Engineer: The target is the manganese transport regulator from Erysipelotrichia: MKKTSKAIEDYLEAFYILYNNKEPLESARVSRLLNVSRPAVNKATHELMRLGFINKTPYSEIEFTPSGKRIAKKVYHRHTTLKKYLLSLGVSEKNADRDCCLIEHVLSEETFKKIENLVKEK

The starting nanobody, numbered sequentially along its chain, is: QVQLVESGGGLVQAGGSLKVSCAASGRTFSNYAVAWFRQAPGKEREFVSGITQYGGTHYADSVKGRFTISRDNTKNTVSLQMDSLKPEDTAVYYCAAGLTYKSDQYGESYFDYWGQGTQVTVSS

Structure prediction before any mutation:
Amino acid sequence: MKKTSKAIEDYLEAFYILYNNKEPLESARVSRLLNVSRPAVNKATHELMRLGFINKTPYSEIEFTPSGKRIAKKVYHRHTTLKKYLLSLGVSEKNADRDCCLIEHVLSEETFKKIENLVKEK
Amino acid sequence: QVQLVESGGGLVQAGGSLKVSCAASGRTFSNYAVAWFRQAPGKEREFVSGITQYGGTHYADSVKGRFTISRDNTKNTVSLQMDSLKPEDTAVYYCAAGLTYKSDQYGESYFDYWGQGTQVTVSS
């Protein structure tokens, strides 16, 4: 199965940042985090529902499905680990932001695990 | 339900130093970016300094080299050491916390939690 696009994973990650910190899963907050328009977030939210990654019913908050949470948690963990690693190498925050946001979607699991072990051992 | 409380403000002579602190309660904010903003009478509130969840620091040009921000996640606090104070530093200083995605996200809109402010007065 072709896996989730970078765009879908970025949205899942943004919702997970809120979820993991017990903040409301609101489109306005995601719009702010990703610096995208509210209509773009609304469109992405419907696509995430169609793909089976989140649920929203009338009068309820957005909730992750098990598969959506798994992907979101994975991308979030890659993001934080790679960011720490790049900063530890002395990479500027601007470049660490840019590079981390790209690399987190494309690394093989083997490569990520090797990097993760370096971050843990420090 | 994060509550932020500033402390350490007061009156100081020009050239002096003060340390203001921001303590969070309710839950740890180690995953949050924290920033200091200030508002002088008759002026709009402005960014002073910020520190990311990863420890990266940022300063407004007007305070670079004089102010130092730091965080202590074990005490759930962020501090702003202010040296070489000038009368134009007189303001109410607010701490704010928010979840951010990139290190350049320090506009007021990124911060959902705000303290009550602490007055810093620098006399000539």
């Amino acid at each position: 199965m072709k896996k989730t696009s970078k765009a879908i994973e970025d949205y899942l990650e943004a919702f997970y940042i809120l979820y993991n910190n017990k903040e409301p899963l609101e489109s306005a907050r995601v719009s702010r985090l990703l610096n995208v328009s509210r209509p773009a977030v609304n469109k992405a939210t419907h696509e995430l529902m169609r793909l089976g990654f989140i649920n929203k019913t009338p009068y309820s908050e957005i909730e992750f499905t098990p598969s959506g949470k798994r992907i979101a948690k994975k991308v979030y963990h890659r993001h934080t680990t790679l960011k720490k690693y790049l900063l530890s190498l002395g990479v500027s925050e601007k470049n660490a932001d840019r590079d981390c946001c790209l690399i987190e979607h494309v690394l093989s699991e083997e490569t990520f695990k090797k990097i993760e072990n370096l971050v843990k051992e420090k | 339900q994060v509550q932020l409380v500033e402390s350490g403000g007061g009156l100081v002579q020009a050239g002096g130093s003060l340390k203001v602190s921001c303590a969070a309660s309710g839950r740890t904010f180690s995953n949050y970016a924290v920033a200091w903003f200030r508002q002088a009478p008759g002026k709009e509130r402005e960014f002073v300094s910020g520190i990311t969840q990863y420890g990266g620091t940022h300063y407004a040009d007007s305070v670079k080299g004089r102010f130092t921000i730091s965080r202590d996640n074990t005490k759930n606090t962020v501090s702003l050491q202010m040296d070489s104070l000038k009368p134009e530093d007189t303001a109410v200083y607010y701490c704010a916390a928010g979840l951010t995605y990139k290190s350049d996200q320090y506009g007021e809109s990124y911060f959902d939690y705000w303290g009550q402010g602490t007055q810093v007065t620098v006399s000539s």

Analyst: All structures and outcomes here come from computation, not from experimental measurement.

Engineer: What does Asp112→Trp in the nanobody's CDR3 do?

Analyst: It is predicted to be neutral, so the starting design remains the parent. Aspartate forms salt bridges with the target's Arg29 and Arg32, whereas tryptophan rests against Leu18, Glu23 and Arg29. Binder Ser109 also trades its backbone hydrogen bond to Arg32 for packing. The added surface contact may roughly offset the lost polar bonds.

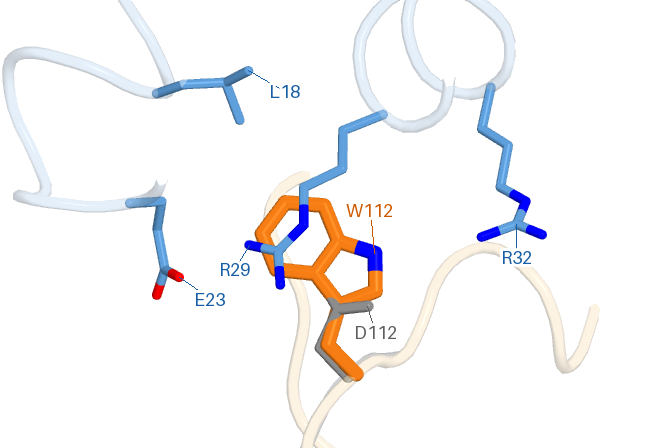
Asp112→Trp, with the old side chain gray, the new one orange, and target Leu18, Glu23, Arg29 and Arg32 blue. Each close-up shows one of several predicted models, with close polar atoms joined by dashes; some don't hold up in repeat predictions, and the text doesn't count them.

Engineer: How does Tyr54→Met in CDR2 fare?

Analyst: It is expected to reduce affinity sharply and is dropped. Tyrosine lies along a target helix at Lys83, Lys84 and Leu87, while methionine reaches only Leu87. Binder Tyr32 also loses its packing against target Asn21. A broad ring probably covers the lysines' hydrocarbon stems better than a thin, flexible chain does.

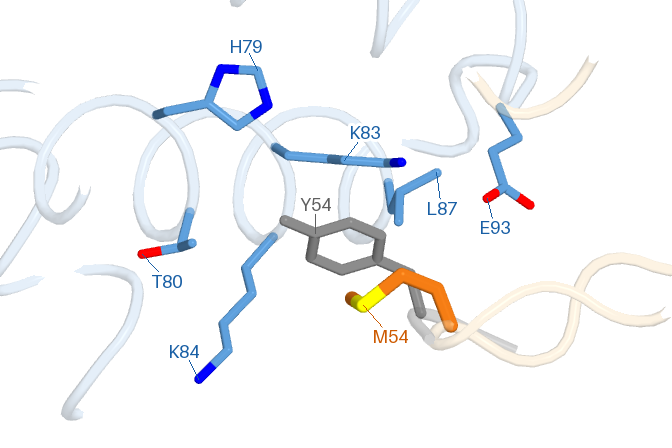
Tyr54→Met beside target Lys83, Lys84 and Leu87.

Engineer: What about Gln53→Ser + Lys102→Phe, in CDR2 and CDR3?

Analyst: The pair is predicted to be beneficial and becomes the parent. Neither residue at 53 touches the target consistently. Phe102 keeps the lysine's contact with target Asp97 and adds Leu34, a natural partner for a hydrophobic ring. Binder Arg27 and Gln105 gain hydrogen bonds to the target backbone at Lys22 and Arg32, respectively. This step does not separate the effects of the two substitutions.

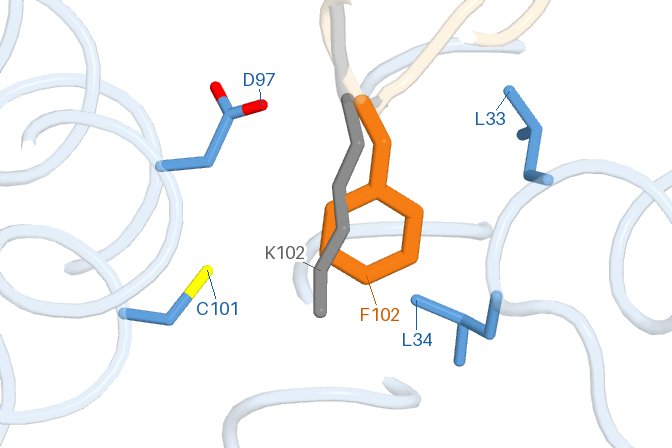
Lys102→Phe with target Leu33, Leu34, Asp97 and Cys101.

Engineer: And Ser103→Gly in CDR3?

Analyst: That is expected to reduce affinity, so serine stays. Glycine keeps the backbone hydrogen bond to target Asp97 but loses the side-chain bond to it, along with packing against Glu93. New contacts from binder Thr52 to Glu93 and binder Tyr110 to target Asn35 apparently do not make up for the missing hydroxyl.

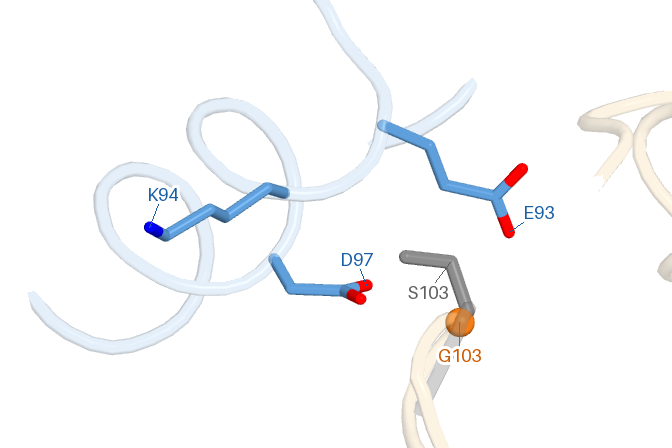
Ser103→Gly near target Glu93, Lys94 and Asp97.

Engineer: What happens with Tyr54→Trp + Phe102→Lys?

Analyst: This step is predicted to be strongly deleterious, and the parent stands. The parent's Tyr54 spans target Thr80, Lys83, Lys84 and Leu87, but tryptophan, though larger, meets only Lys83 and Leu87. Restoring lysine at 102 gives up target Leu34, and binder Gln105 and Tyr110 both lose contacts with target Arg32. Poorer packing at either substituted site could contribute.

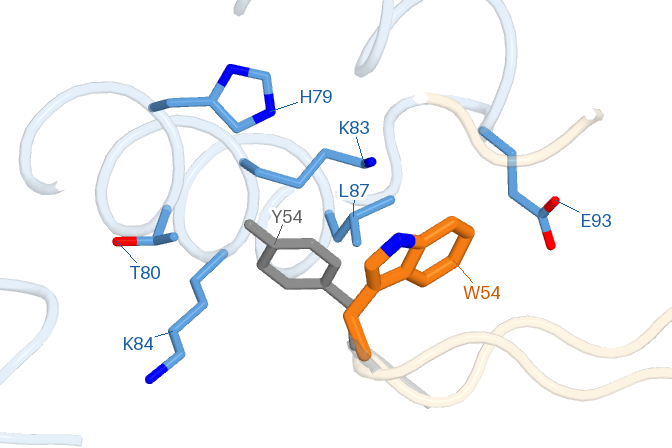
Tyr54→Trp beside target Thr80, Lys83, Lys84 and Leu87.

Engineer: How about Tyr54→Asn + Leu99→Pro, the latter in CDR3?

Analyst: Together they are expected to reduce affinity greatly and are discarded. The variant cannot be placed reliably on the target, so its contacts are unknown. It removes the tyrosine ring and a leucine that nestles among target Ile17, Leu18, Asn21 and Glu23. Proline might also distort the loop.

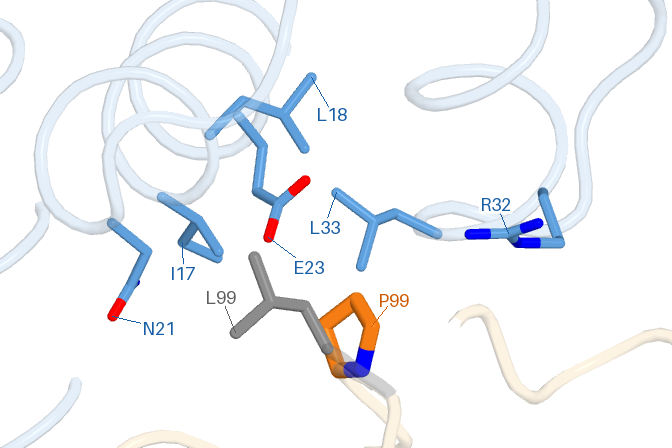
Leu99→Pro laid onto the parent's pose, with target Ile17, Leu18, Asn21 and Glu23.

Engineer: What does Thr52→Asn in CDR2 give?

Analyst: It is expected to enhance affinity and is carried forward. The parent's threonine only grazes target Glu93, whereas asparagine hydrogen-bonds to it. The amide extends farther than threonine's hydroxyl, which plausibly puts a donor within better reach of the carboxylate. The gain comes despite binder Gln105 losing its bond to the backbone of target Arg32.

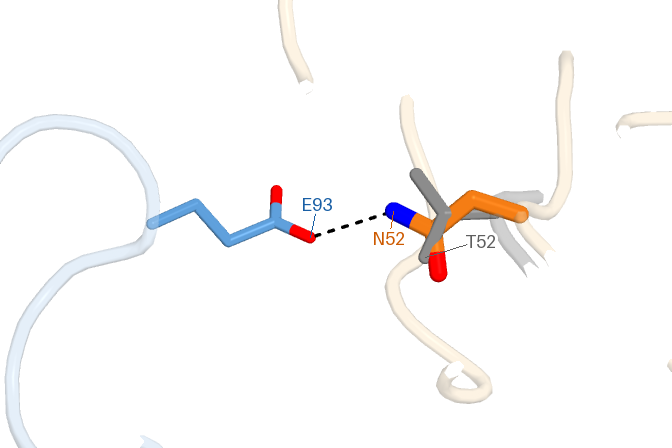
Thr52→Asn with target Glu93.

Engineer: What follows from His58→Lys + Ser109→Glu, in CDR2 and CDR3?

Analyst: Affinity is expected to stay about the same, and the parent is kept. His58 hydrogen-bonds to target Glu93, while lysine finds no lasting partner. Glu109 preserves the bond to target Arg32, which uses the binder's backbone and so needs no particular side chain. Binder Gln105 regains its bond to Arg32, possibly balancing the loss.

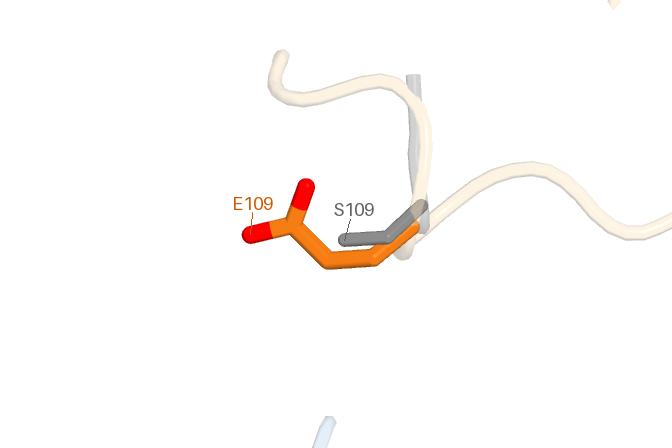
Ser109→Glu, with no target residue near enough to be drawn.

Engineer: And Leu99→Thr + Ser103→Leu + Tyr110→Val, all in CDR3?

Analyst: The combination is predicted to be highly deleterious and is not adopted. No trustworthy binding arrangement emerges, leaving only the parent's contacts as a guide. Threonine offers less hydrophobic surface to target Ile17 and Leu18, leucine has no hydroxyl for Asp97, and valine may fall short of Arg32, where the tyrosine rests. Any of these could matter.

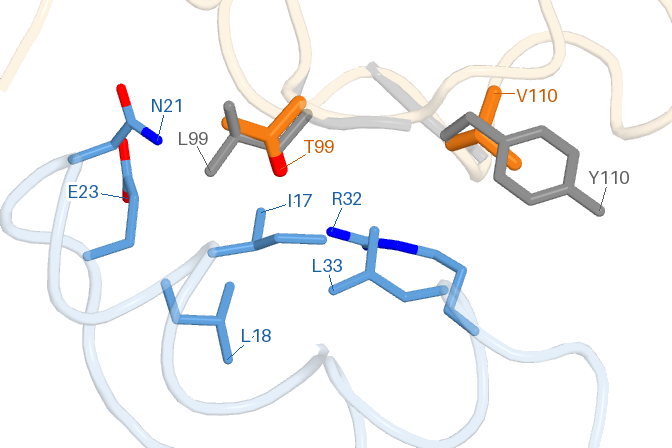
Leu99→Thr + Tyr110→Val laid onto the parent's pose, with target Ile17, Leu18, Arg32 and Leu33.

Engineer: What is the effect of Phe102→Val?

Analyst: It is expected to reduce affinity substantially, so phenylalanine remains. Valine still touches target Asp97 but misses Leu34, and binder Tyr101 stops packing against target Glu13. Hydrophobicity alone seems insufficient here. Since lysine also misses Leu34, the ring's combination of reach and nonpolar surface is probably what suits this spot.

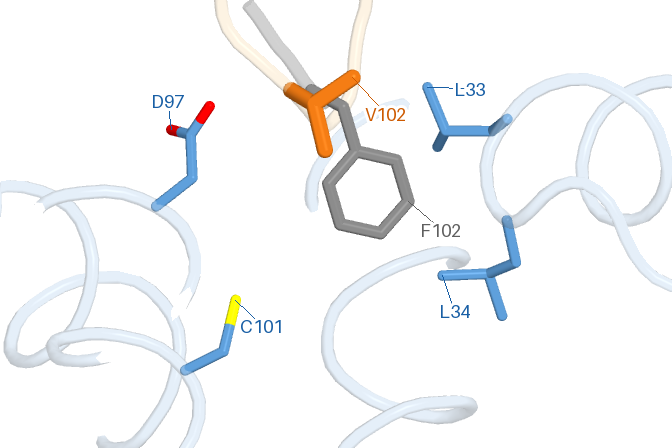
Phe102→Val with target Leu33, Leu34, Asp97 and Cys101.

Engineer: How does Asn52→Ser + Tyr101→Leu + Ser103→Gly, across CDR2 and CDR3, compare?

Analyst: It is predicted to be severely deleterious and is set aside. Tyr101 hydrogen-bonds to target Glu13 and sits among Ile17, Leu33, Leu34, His79 and Cys101, of which leucine retains only Leu33 and His79. Gly103 again loses the side-chain bond to target Asp97, although Ser52 still bonds to Glu93. Nearby contacts shift too, with binder Phe102 trading target Leu34 for Cys101. Losing the tyrosine is plausibly costly, but its share is not isolated.

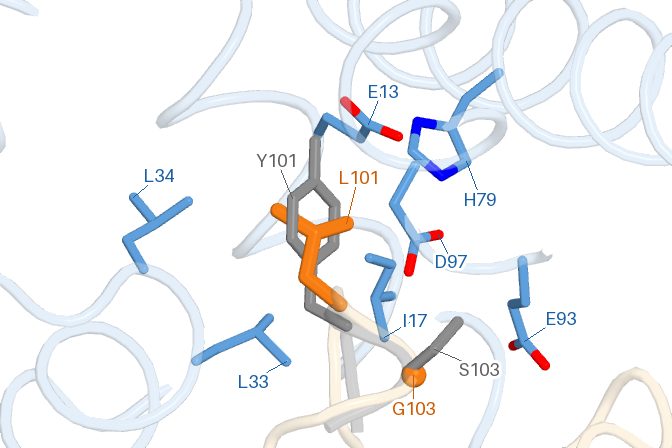
Tyr101→Leu + Ser103→Gly among target Glu13, Ile17, Leu33, Leu34, His79 and Asp97.

Engineer: What about Thr100→Val + Ser103→Glu + Tyr113→Arg in CDR3?

Analyst: These are expected to reduce affinity greatly, and the parent is unchanged. The modelled complex is too uncertain to read contacts from. In the parent, Thr100 only brushes target Leu33, while Tyr113 lies against target Glu23 and hydrogen-bonds to it. Glutamate at 103 would bring a negative charge near target Glu93 and Asp97, so repulsion is one possible cause, and loss of the tyrosine is another.

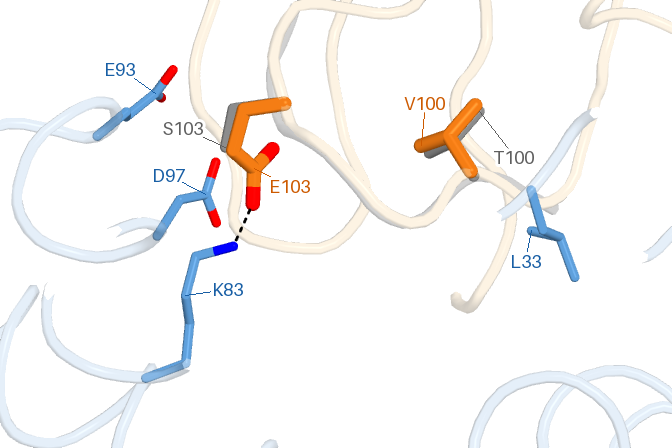
Thr100→Val + Ser103→Glu laid onto the parent's pose, with target Leu33, Lys83, Glu93 and Asp97.

Engineer: What does Ser109→Glu do on its own?

Analyst: Alone it is predicted to be neutral, and it is not kept. This time the backbone hydrogen bond to target Arg32 fades to a marginal contact, and glutamate forms no salt bridge. That bond seems to contribute little. The result also suggests that His58→Lys has little effect in the earlier pairing.

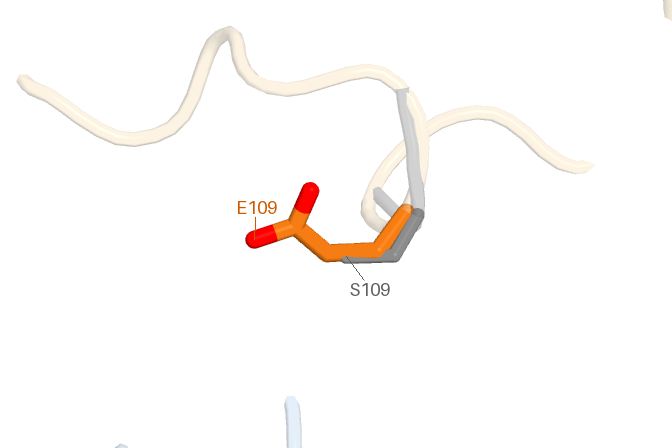
Ser109→Glu, with no target residue within drawing distance.

Engineer: And Arg27→Ile in CDR1 together with a CDR3 change, as Arg27→Ile + Leu99→Ile?

Analyst: This pair is predicted to be deleterious, so neither is retained. Arg27 forms a salt bridge with target Glu23 and hydrogen-bonds to the backbone of Asn21 and Lys22. Nonpolar isoleucine can do neither and merely skims Glu23. At 99, isoleucine keeps target Asn21 and gains Leu33 but loses Ile17, Leu18 and Glu23, perhaps because it branches closer to the backbone. Either change could account for the decline.

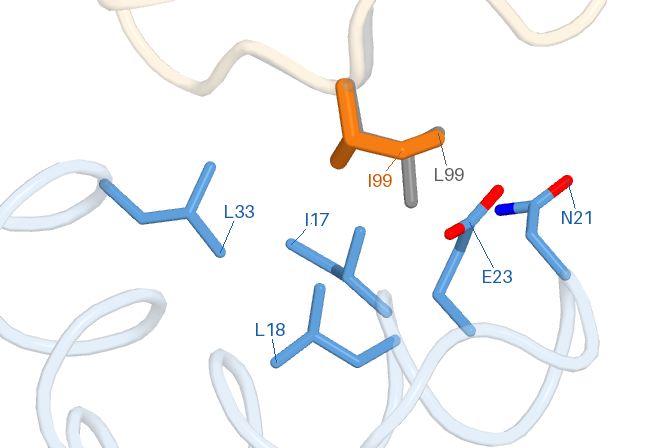
Leu99→Ile with target Ile17, Leu18, Asn21, Glu23 and Leu33.

Engineer: What comes of Arg27→Lys + His58→Lys + Tyr106→Trp, one in each CDR?

Analyst: The set is expected to enhance affinity and becomes the parent. Lys27 preserves the salt bridge to target Glu23 and the bond to Asn21's backbone, though not the bond to Lys22. Lys58 gives up histidine's bond to target Glu93, and neither aromatic residue at 106 engages the target steadily. The contacts do not explain this gain, and no single substitution can be credited.

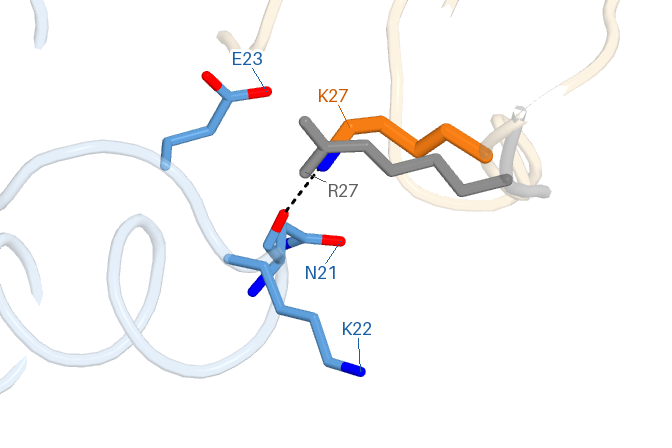
Arg27→Lys beside target Asn21, Lys22 and Glu23.

Engineer: Which design is best overall?

Analyst: The one carrying Arg27→Lys + Thr52→Asn + Gln53→Ser + His58→Lys + Lys102→Phe + Tyr106→Trp. These substitutions are expected to enhance affinity greatly over the start, and the interface is modelled with confidence. Its sequence is: QVQLVESGGGLVQAGGSLKVSCAASGKTFSNYAVAWFRQAPGKEREFVSGINSYGGTKYADSVKGRFTISRDNTKNTVSLQMDSLKPEDTAVYYCAAGLTYFSDQWGESYFDYWGQGTQVTVSS

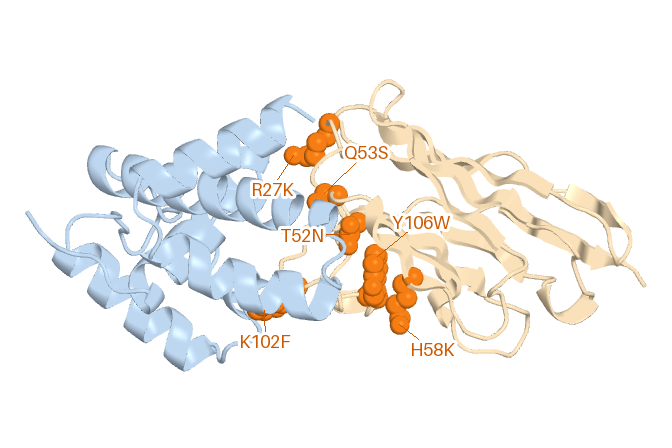
The whole final complex, with the target pale blue, the binder pale orange, and side chains that differ from the start as orange spheres.

Engineer: What does this target want from a binder?

Analyst: The predictions favor well-fitted aromatic rings: binder Tyr54 along the target helix from Thr80 to Leu87, and Phe102 against target Leu34. Binder Tyr101 and Leu99 also pack extensively and look worth preserving, though they are changed only alongside other residues.

Around them, the predictions favor donors and positive charge facing the target's acids: Asn52 for Glu93, the small hydroxyl of Ser103 for Asp97, and a basic residue at 27, with Tyr32 and Tyr113, for Glu23. Binder positions 109 and 112 appear more tolerant.

They disfavor methionine at 54, valine at 102 and glycine at 103. With less certainty, because the evidence comes from combined substitutions, they also argue against tryptophan at 54, reshaping Leu99, shrinking Tyr101, removing the charge at 27, and placing a bulky or acidic side chain at 103.